Side-chain swaps in a nanobody against a Pieridae chemosensory protein

The target is a chemosensory protein from Pieridae: MFISIITCLLLSPAIFGYDEKYNNVDVDKIISDDTLLLNYINCFLDKGPCDSDFAQDYRDMLPEVIATACGKCTDIQKKNVRKIITVIFEKKTVLAAELQAKYDPESKYQDKIAALMKDD

The starting nanobody, numbered sequentially rather than by an antibody scheme, is: QLQLVESGGGLVQAGGSLRLSCTASGFTDVLGWFRQGPGKEREFVASIDWSDGSLYYADSVKGRFTISRDNAKNTLYLQMNSLKSEDTAVYYCAALERSPLSRYYFKIYWGKGTRVTVSS

Predicted structure:
């Protein structure tokens, strides 16, 4: 009776990752709307309020997401993060430099991030 | 390893000017200046993207600071005009390198810093 309940819970992959509600974020809308993108980035840089959808949650997760190179992300979340990294590093070089200087000034996670970006 | 040595810091009155220099031991993709004021986190000031010559400035310094490079001397300059007390900081030269292993992430090399103090 009690063993059966525990066995069912141990088979759930959602216990070990970020909440699946973050799978449904419209990343294409965010990266195409400069005002919205800048609001998120300023929240992450502690230069503006975290008022956009889930912005505070993303800010709170960001140190771990960077340190693990999205190691706890779902597959959908990894695809979304790759899109955001691509846009920021290719089109927003200044903001990429500021974000990296804040969260990884010594470039400790370079190899992990490279592996994340290749795994598509 | 790439080494960066800053110079040109000092004490200056508000409204005055200083020119910072940074000598690099080699070439990189992006060279720039960051600063860290008392009790603040390190923040971006200005950079040059070597691939296309693009210049980038933080909004707080636009129109007052000019970044430039002398390729023959491997030297990066920051001309700081119309200085304000808010510009008081340790100024760091930074080299940001994109590599085949981390195309979407920088390797960051930091100088030791040079102190700038703007008195009112």
């Amino acid at each position: 009776m009690f063993i059966s309940i525990i066995t069912c819970l141990l088979l759930s992959p959602a216990i070990f990752g970020y909440d699946e509600k973050y799978n449904n974020v419209d990343v294409d809308k965010i990266i195409s709307d400069d005002t919205l993108l800048l609001n998120y980035i300023n929240c992450f840089l502690d230069k503006g309020p975290c008022d956009s959808d889930f912005a505070q949650d993303y800010r709170d997760m960001l140190p771990e997401v960077i340190a693990t190179a999205c190691g706890k992300c779902t597959d959908i979340q990894k695809k979304n993060v790759r899109k955001i990294i691509t846009v920021i590093f290719e089109k927003k070089t200044v903001l990429a430099a500021e974000l990296q200087a804040k969260y990884d000034p010594e470039s400790k996670y370079q190899d992990k991030i490279a592996a994340l970006m290749k795994d598509d | 390893q790439l080494q960066l040595v800053e110079s040109g810091g000092g004490l200056v009155q508000a409204g005055g000017s200083l020119r910072l220099s940074c000598t690099a031991s080699g070439f990189t993709d992006v060279l720039g200046w960051f600063r860290q004021g008392p009790g603040k986190e390190r923040e971006f000031v200005a950079s040059i993207d070597w691939s296309d010559g693009s210049l980038y400035y933080a909004d707080s310094v636009k129109g007052r600071f000019t970044i430039s490079r002398d390729n023959a001397k491997n030297t990066l300059y920051l001309q700081m005009n119309s200085l304000k007390s808010e510009d008081t900081a340790v100024y760091y030269c930074a080299a940001l390198e994109r590599s085949p292993l981390s195309r979407y992430y920088f390797k960051i090399y930091w100088g030791k810093g040079t102190r700038v103090t703007v008195s009112s």

All structures and binding effects here are model predictions, and experiments might show otherwise.

The first trial makes the swap Ile108His. Binder Ile108 rests against target Gln100 and Ala101, and its backbone hydrogen-bonds to target Ser107. The swap is predicted to strongly disfavor binding. No reliable pose emerges, so a poor fit of the polar ring is only a possible explanation.

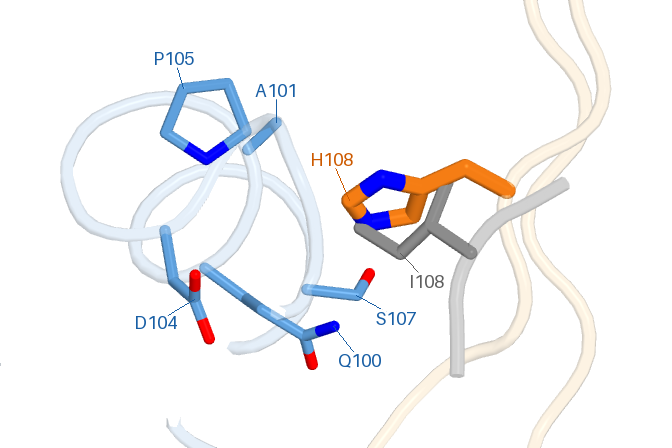
Ile108His near target Gln100, Ala101 and Ser107, with the old side chain gray, the new one orange and target residues blue. Dashes in these pictures mark polar contacts in a single prediction; the discussion ignores those that don't recur across predictions.

Ile108Tyr replaces the same isoleucine with a large aromatic residue. This variant likely ranks below the starting design. Tyrosine still meets target Gln100 and Ala101 and hydrogen-bonds to the Ala97 backbone, which apparently does not make up for losing the backbone bond to Ser107.

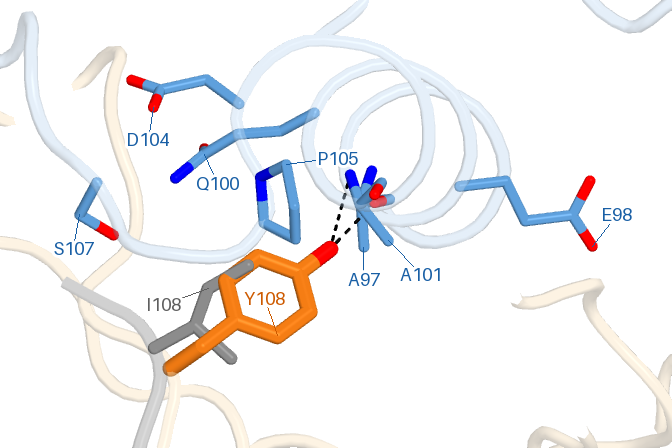
Ile108Tyr near target Ala97, Gln100, Ala101 and Ser107.

Ile108Val shortens the side chain facing target Gln100 and Ala101 by one carbon. After this swap, predicted affinity is lower. Valine only grazes Gln100 and lacks the Ser107 bond. New contacts form elsewhere, but the salt bridge from binder Glu41 to target Lys102 and the hydrogen bond from binder Tyr104 to target Glu90 disappear, suggesting a wider disturbance.

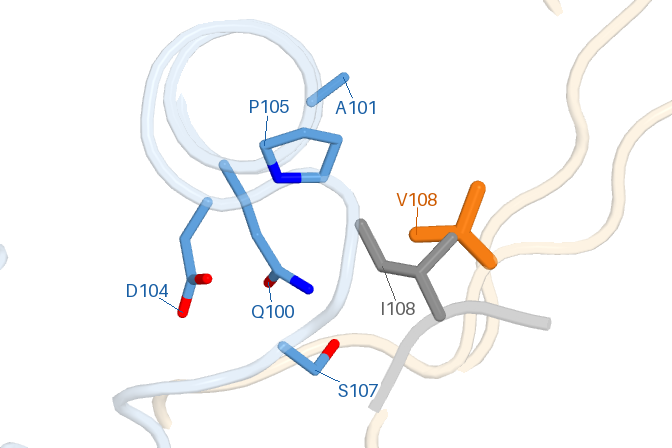
Ile108Val near target Gln100, Ala101 and Ser107.

Phe106Thr changes a binder ring that lies against the helical target residues Phe89, Ala96, Ala97 and Gln100, with backbone hydrogen bonds to Gln100 and Ser107. Modelled binding trails far behind that of the starting design. The variant cannot be placed with confidence, perhaps because small, polar threonine cannot cover this largely nonpolar patch.

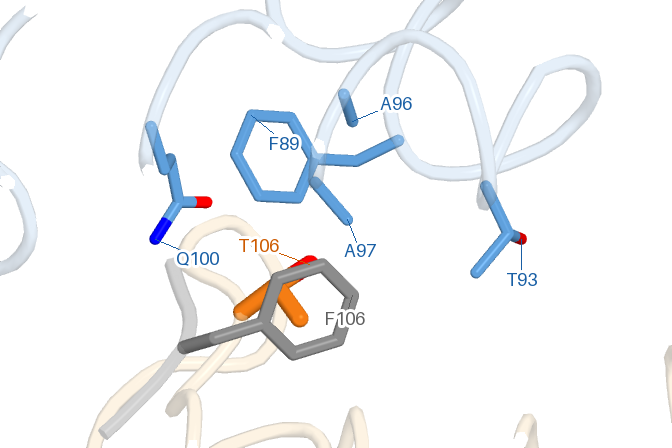
Phe106Thr near target Phe89, Ala96, Ala97 and Gln100.

Phe106Val exchanges the same ring for a small, fully nonpolar side chain. With this swap, the binder is expected to bind much less strongly. Again there is no dependable pose, which suggests that hydrophobicity without sufficient size is not enough.

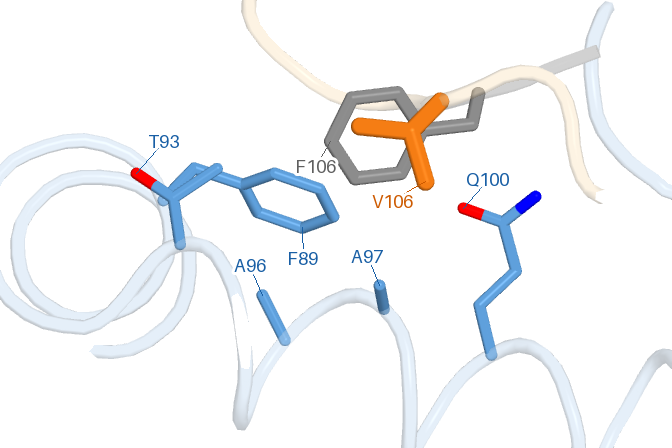
Phe106Val near target Phe89, Ala96, Ala97 and Gln100.

Arg98Leu replaces a binder arginine that hydrogen-bonds to the backbone of target Phe89. The swap is expected to weaken binding greatly. The resulting pose is too uncertain to interpret, though leucine's lack of both charge and side-chain hydrogen-bond donors may be responsible.

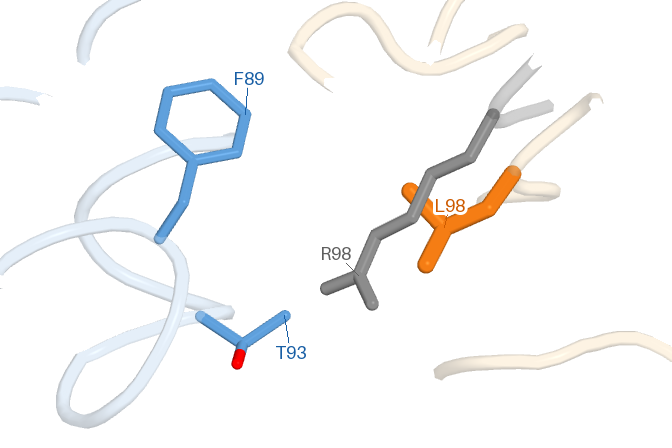
Arg98Leu near target Phe89 and Thr93.

Ile108Thr puts a small hydroxyl-bearing residue where isoleucine meets target Gln100 and Ala101. Its computed influence on binding is roughly neutral, and the starting design is retained. Threonine gives up that packing but keeps the backbone bond to target Ser107 and adds a side-chain bond to it. This may compensate, along with new bonds from binder Tyr105 to the backbone of target Lys108 and Tyr109.

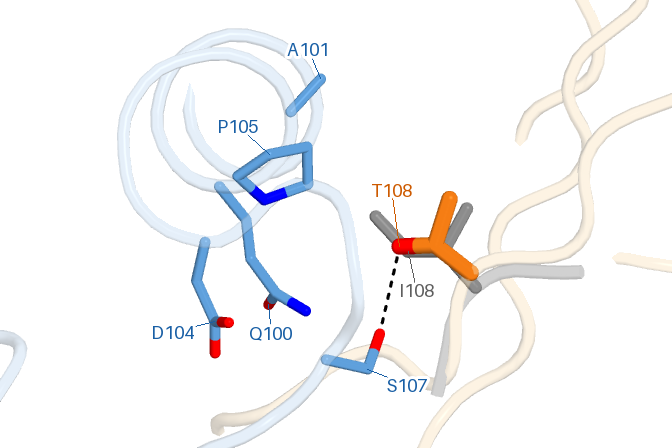
Ile108Thr near target Gln100, Ala101 and Ser107.

Ile108Asp brings a negative charge to the same site beside target Gln100, Ala101 and Ser107. The variant likely ranks below the starting design. Aspartate makes no lasting contact, binder Phe34 leaves target Ala101, and the salt bridge to target Lys102 is lost. The cost of burying a carboxylate is a plausible cause.

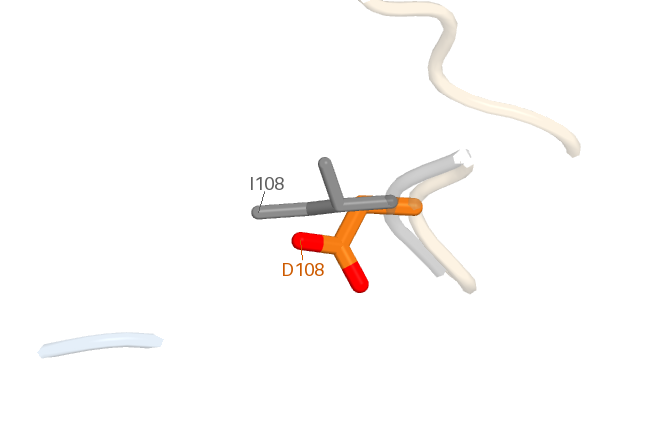
Ile108Asp, with the old binder overlaid on the new pose and no target residue near enough to draw.

Val30Ile adds a carbon to a binder residue that has no consistent contact with the target. Predicted affinity is higher, and this variant becomes the best design so far. Isoleucine just reaches target Thr93, so its extra length may help, although such a light contact explains little.

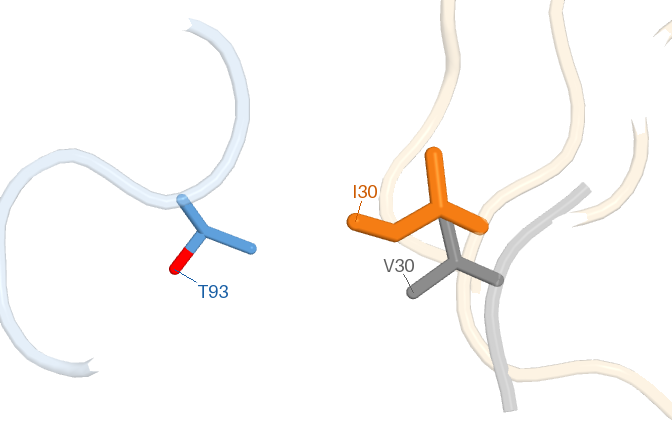
Val30Ile near target Thr93.

Phe106Ile, made with Val30Ile in place, replaces the ring lying on target Phe89, Ala96, Ala97 and Gln100. Computed binding trails that of the best design so far. Isoleucine packs against the first three but keeps only a backbone bond to Gln100, losing those to target Ser107 and Gln110. Binder Tyr104 and Tyr105 also lose some packing, so the ring may help position its neighbors.

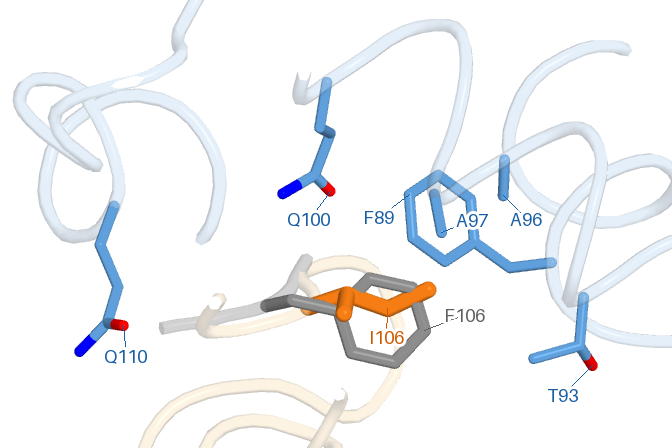
Phe106Ile near target Phe89, Ala96, Ala97, Gln100 and Gln110.

Phe106Met offers the same target patch a long, flexible side chain. The binder is then predicted to bind much less strongly. Methionine contacts target Phe89 and Ala97 but no longer packs against Ala96 or Gln100. A flexible chain probably fills the site less well than a flat ring, though the contacts do not fully explain the size of the drop.

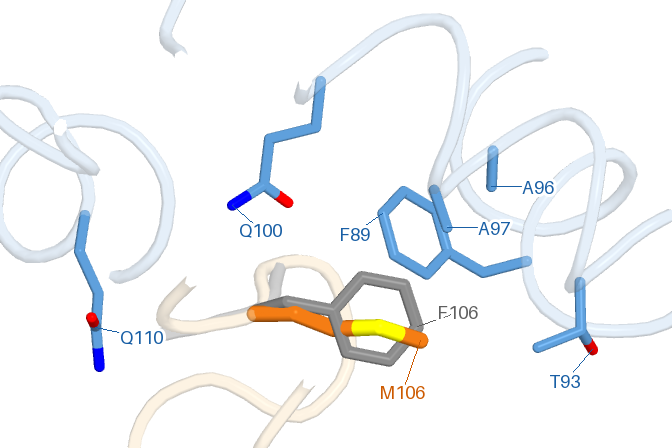
Phe106Met near target Phe89, Ala96, Ala97 and Gln100.

Lys107Tyr replaces a binder lysine that only brushes the target loop at Glu106, Ser107 and Gln110. The swap is expected to improve binding and is carried forward. Tyrosine settles against target Ser107, as does binder Tyr105, while binder Ser99 and Leu101 engage target Gln110. These gains apparently outweigh the contacts that binder Tyr105 and Phe106 give up.

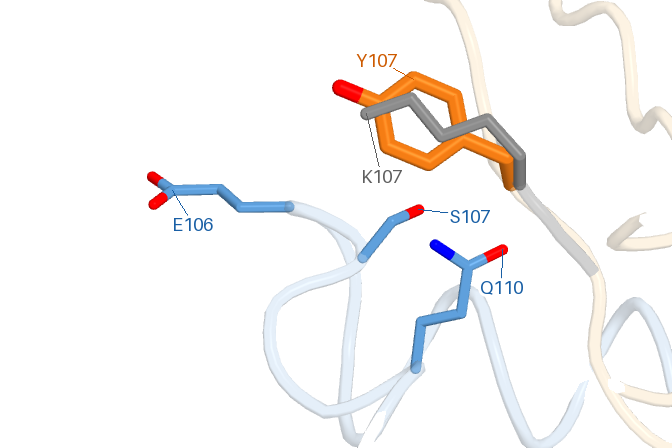
Lys107Tyr near target Glu106, Ser107 and Gln110.

Leu96Phe enlarges a binder residue that sits against target Ala97. In the model this swap favors binding, and it joins the best design so far. The ring spans target Ala97 and Ala101, one helical turn apart, and binder Ile108 gains contact with target Pro105. The small alanines probably leave room for a broad nonpolar partner.

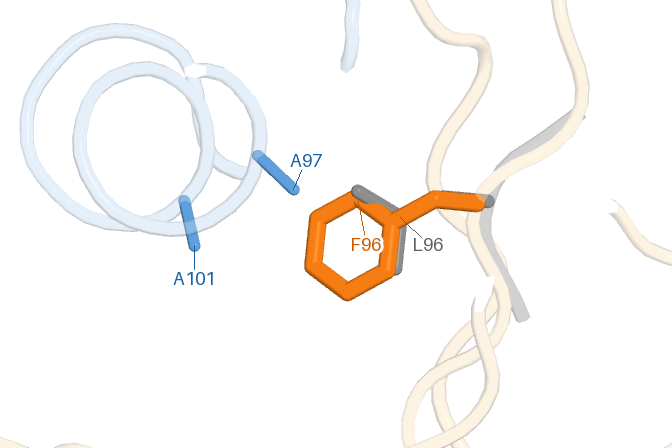
Leu96Phe near target Ala97 and Ala101.

Tyr56Val shrinks a binder residue that leans on target Val94. The variant likely ranks alongside the best design so far, and the swap is not kept. Valine preserves the contact, suggesting that the aromatic ring is dispensable.

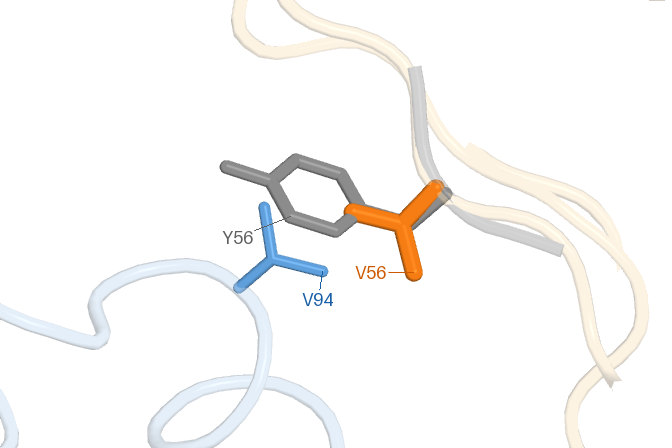
Tyr56Val near target Val94.

Phe106Ser removes the ring that now covers target Phe89, Thr93, Ala96 and Ala97. Predicted affinity is far lower. Serine keeps the backbone bond to target Gln100 but none of the packing, and binder Ser99 and Leu101 stop packing against target Gln110. The backbone bond alone seems unable to replace the buried nonpolar surface.

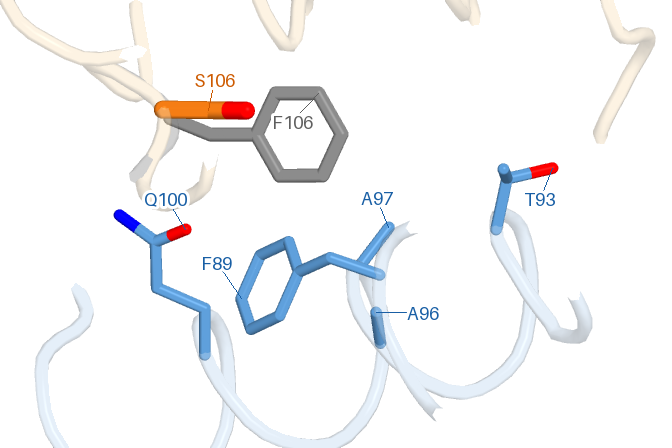
Phe106Ser near target Phe89, Thr93, Ala96, Ala97 and Gln100.

Tyr56Met puts a flexible side chain in place of the tyrosine beside target Val94. Modelled binding resembles that of the best design so far, which stays unchanged. Methionine also reaches Val94, consistent with a site that accepts varied hydrophobic shapes.

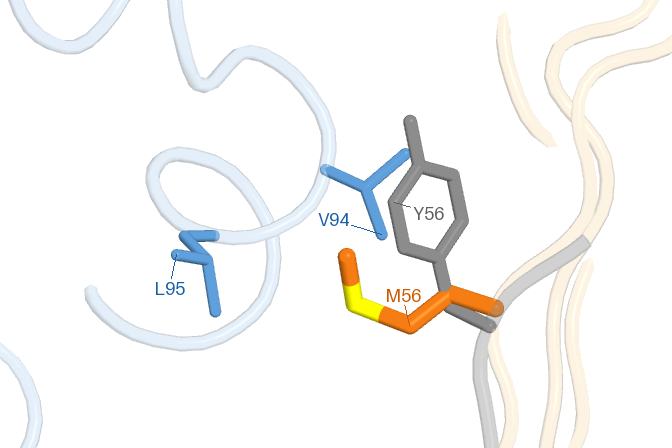
Tyr56Met near target Val94 and Leu95.

Ile30Trp enlarges the binder isoleucine that by now nestles against target Thr93 and Val94. With this swap, the binder is expected to bind less strongly. Tryptophan finds no stable contact and the pose shifts, moving binder Phe34 from target Ala101 to Val94, Ala97 and Glu98. The indole is probably too bulky for the original arrangement.

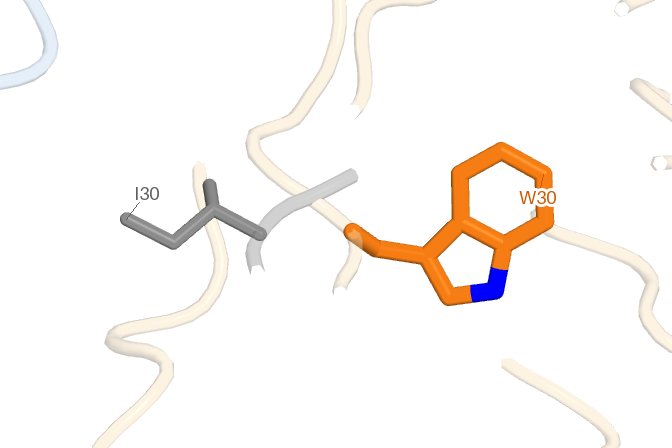
Ile30Trp, with the old binder overlaid on the new pose and no target residue near enough to draw.

Arg98Lys conserves the charge of a binder residue that now only skims target Phe89 and Thr93. The swap is expected to leave binding about as it is, and arginine stays. Lysine makes no persistent contact. Charge or polarity may matter more here than a specific bond, although leucine was tested in an earlier design.

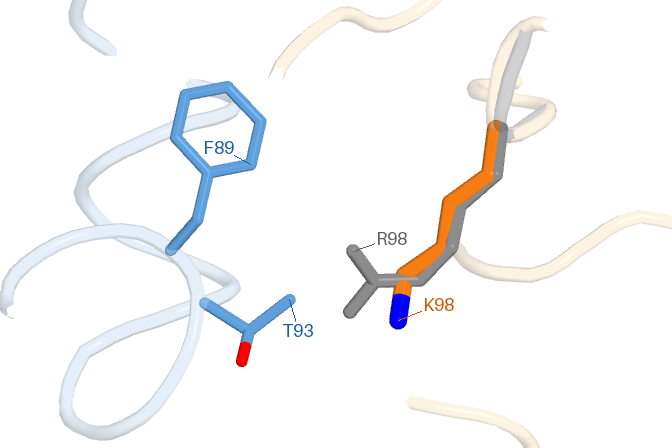
Arg98Lys near target Phe89 and Thr93.

The best design overall carries Val30Ile + Leu96Phe + Lys107Tyr. It is predicted to bind far better than the starting design, with a confidently modelled interface. Its sequence is: QLQLVESGGGLVQAGGSLRLSCTASGFTDILGWFRQGPGKEREFVASIDWSDGSLYYADSVKGRFTISRDNAKNTLYLQMNSLKSEDTAVYYCAAFERSPLSRYYFYIYWGKGTRVTVSS

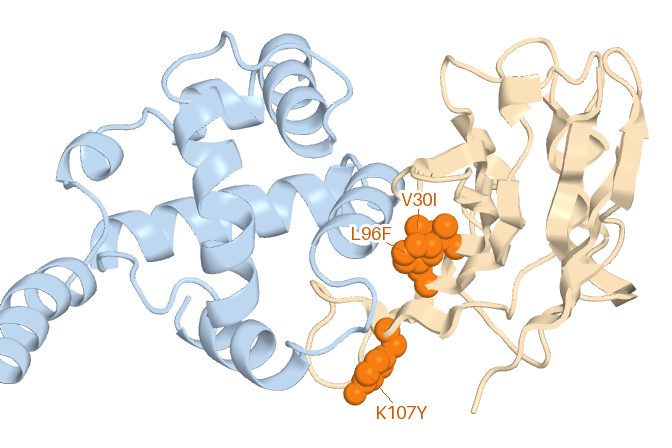
The final complex, with the target pale blue, the binder pale orange and the side chains that differ from the start as orange spheres.

Against this target, the predictions favor aromatic side chains on the helical surface. Binder Phe106 covers target Phe89, Thr93, Ala96 and Ala97 and outperforms every replacement tried, while binder Phe96 bridges target Ala97 and Ala101. Binder Tyr104, Tyr105 and Trp110 add packing and hydrogen bonds, and Glu41 pairs with target Lys102, although no trial varies these positions.

At the loop around target Ser107, the predictions favor tyrosine at binder position 107 and isoleucine or threonine at 108, both of which preserve the backbone bond to that serine. Elsewhere on the binder, they favor a medium-sized aliphatic residue at 30, and accept arginine or lysine at 98 and tyrosine, valine or methionine at 56. They argue against losing the ring at 106, against leucine at 98 or tryptophan at 30, and against histidine, tyrosine, valine or aspartate at 108.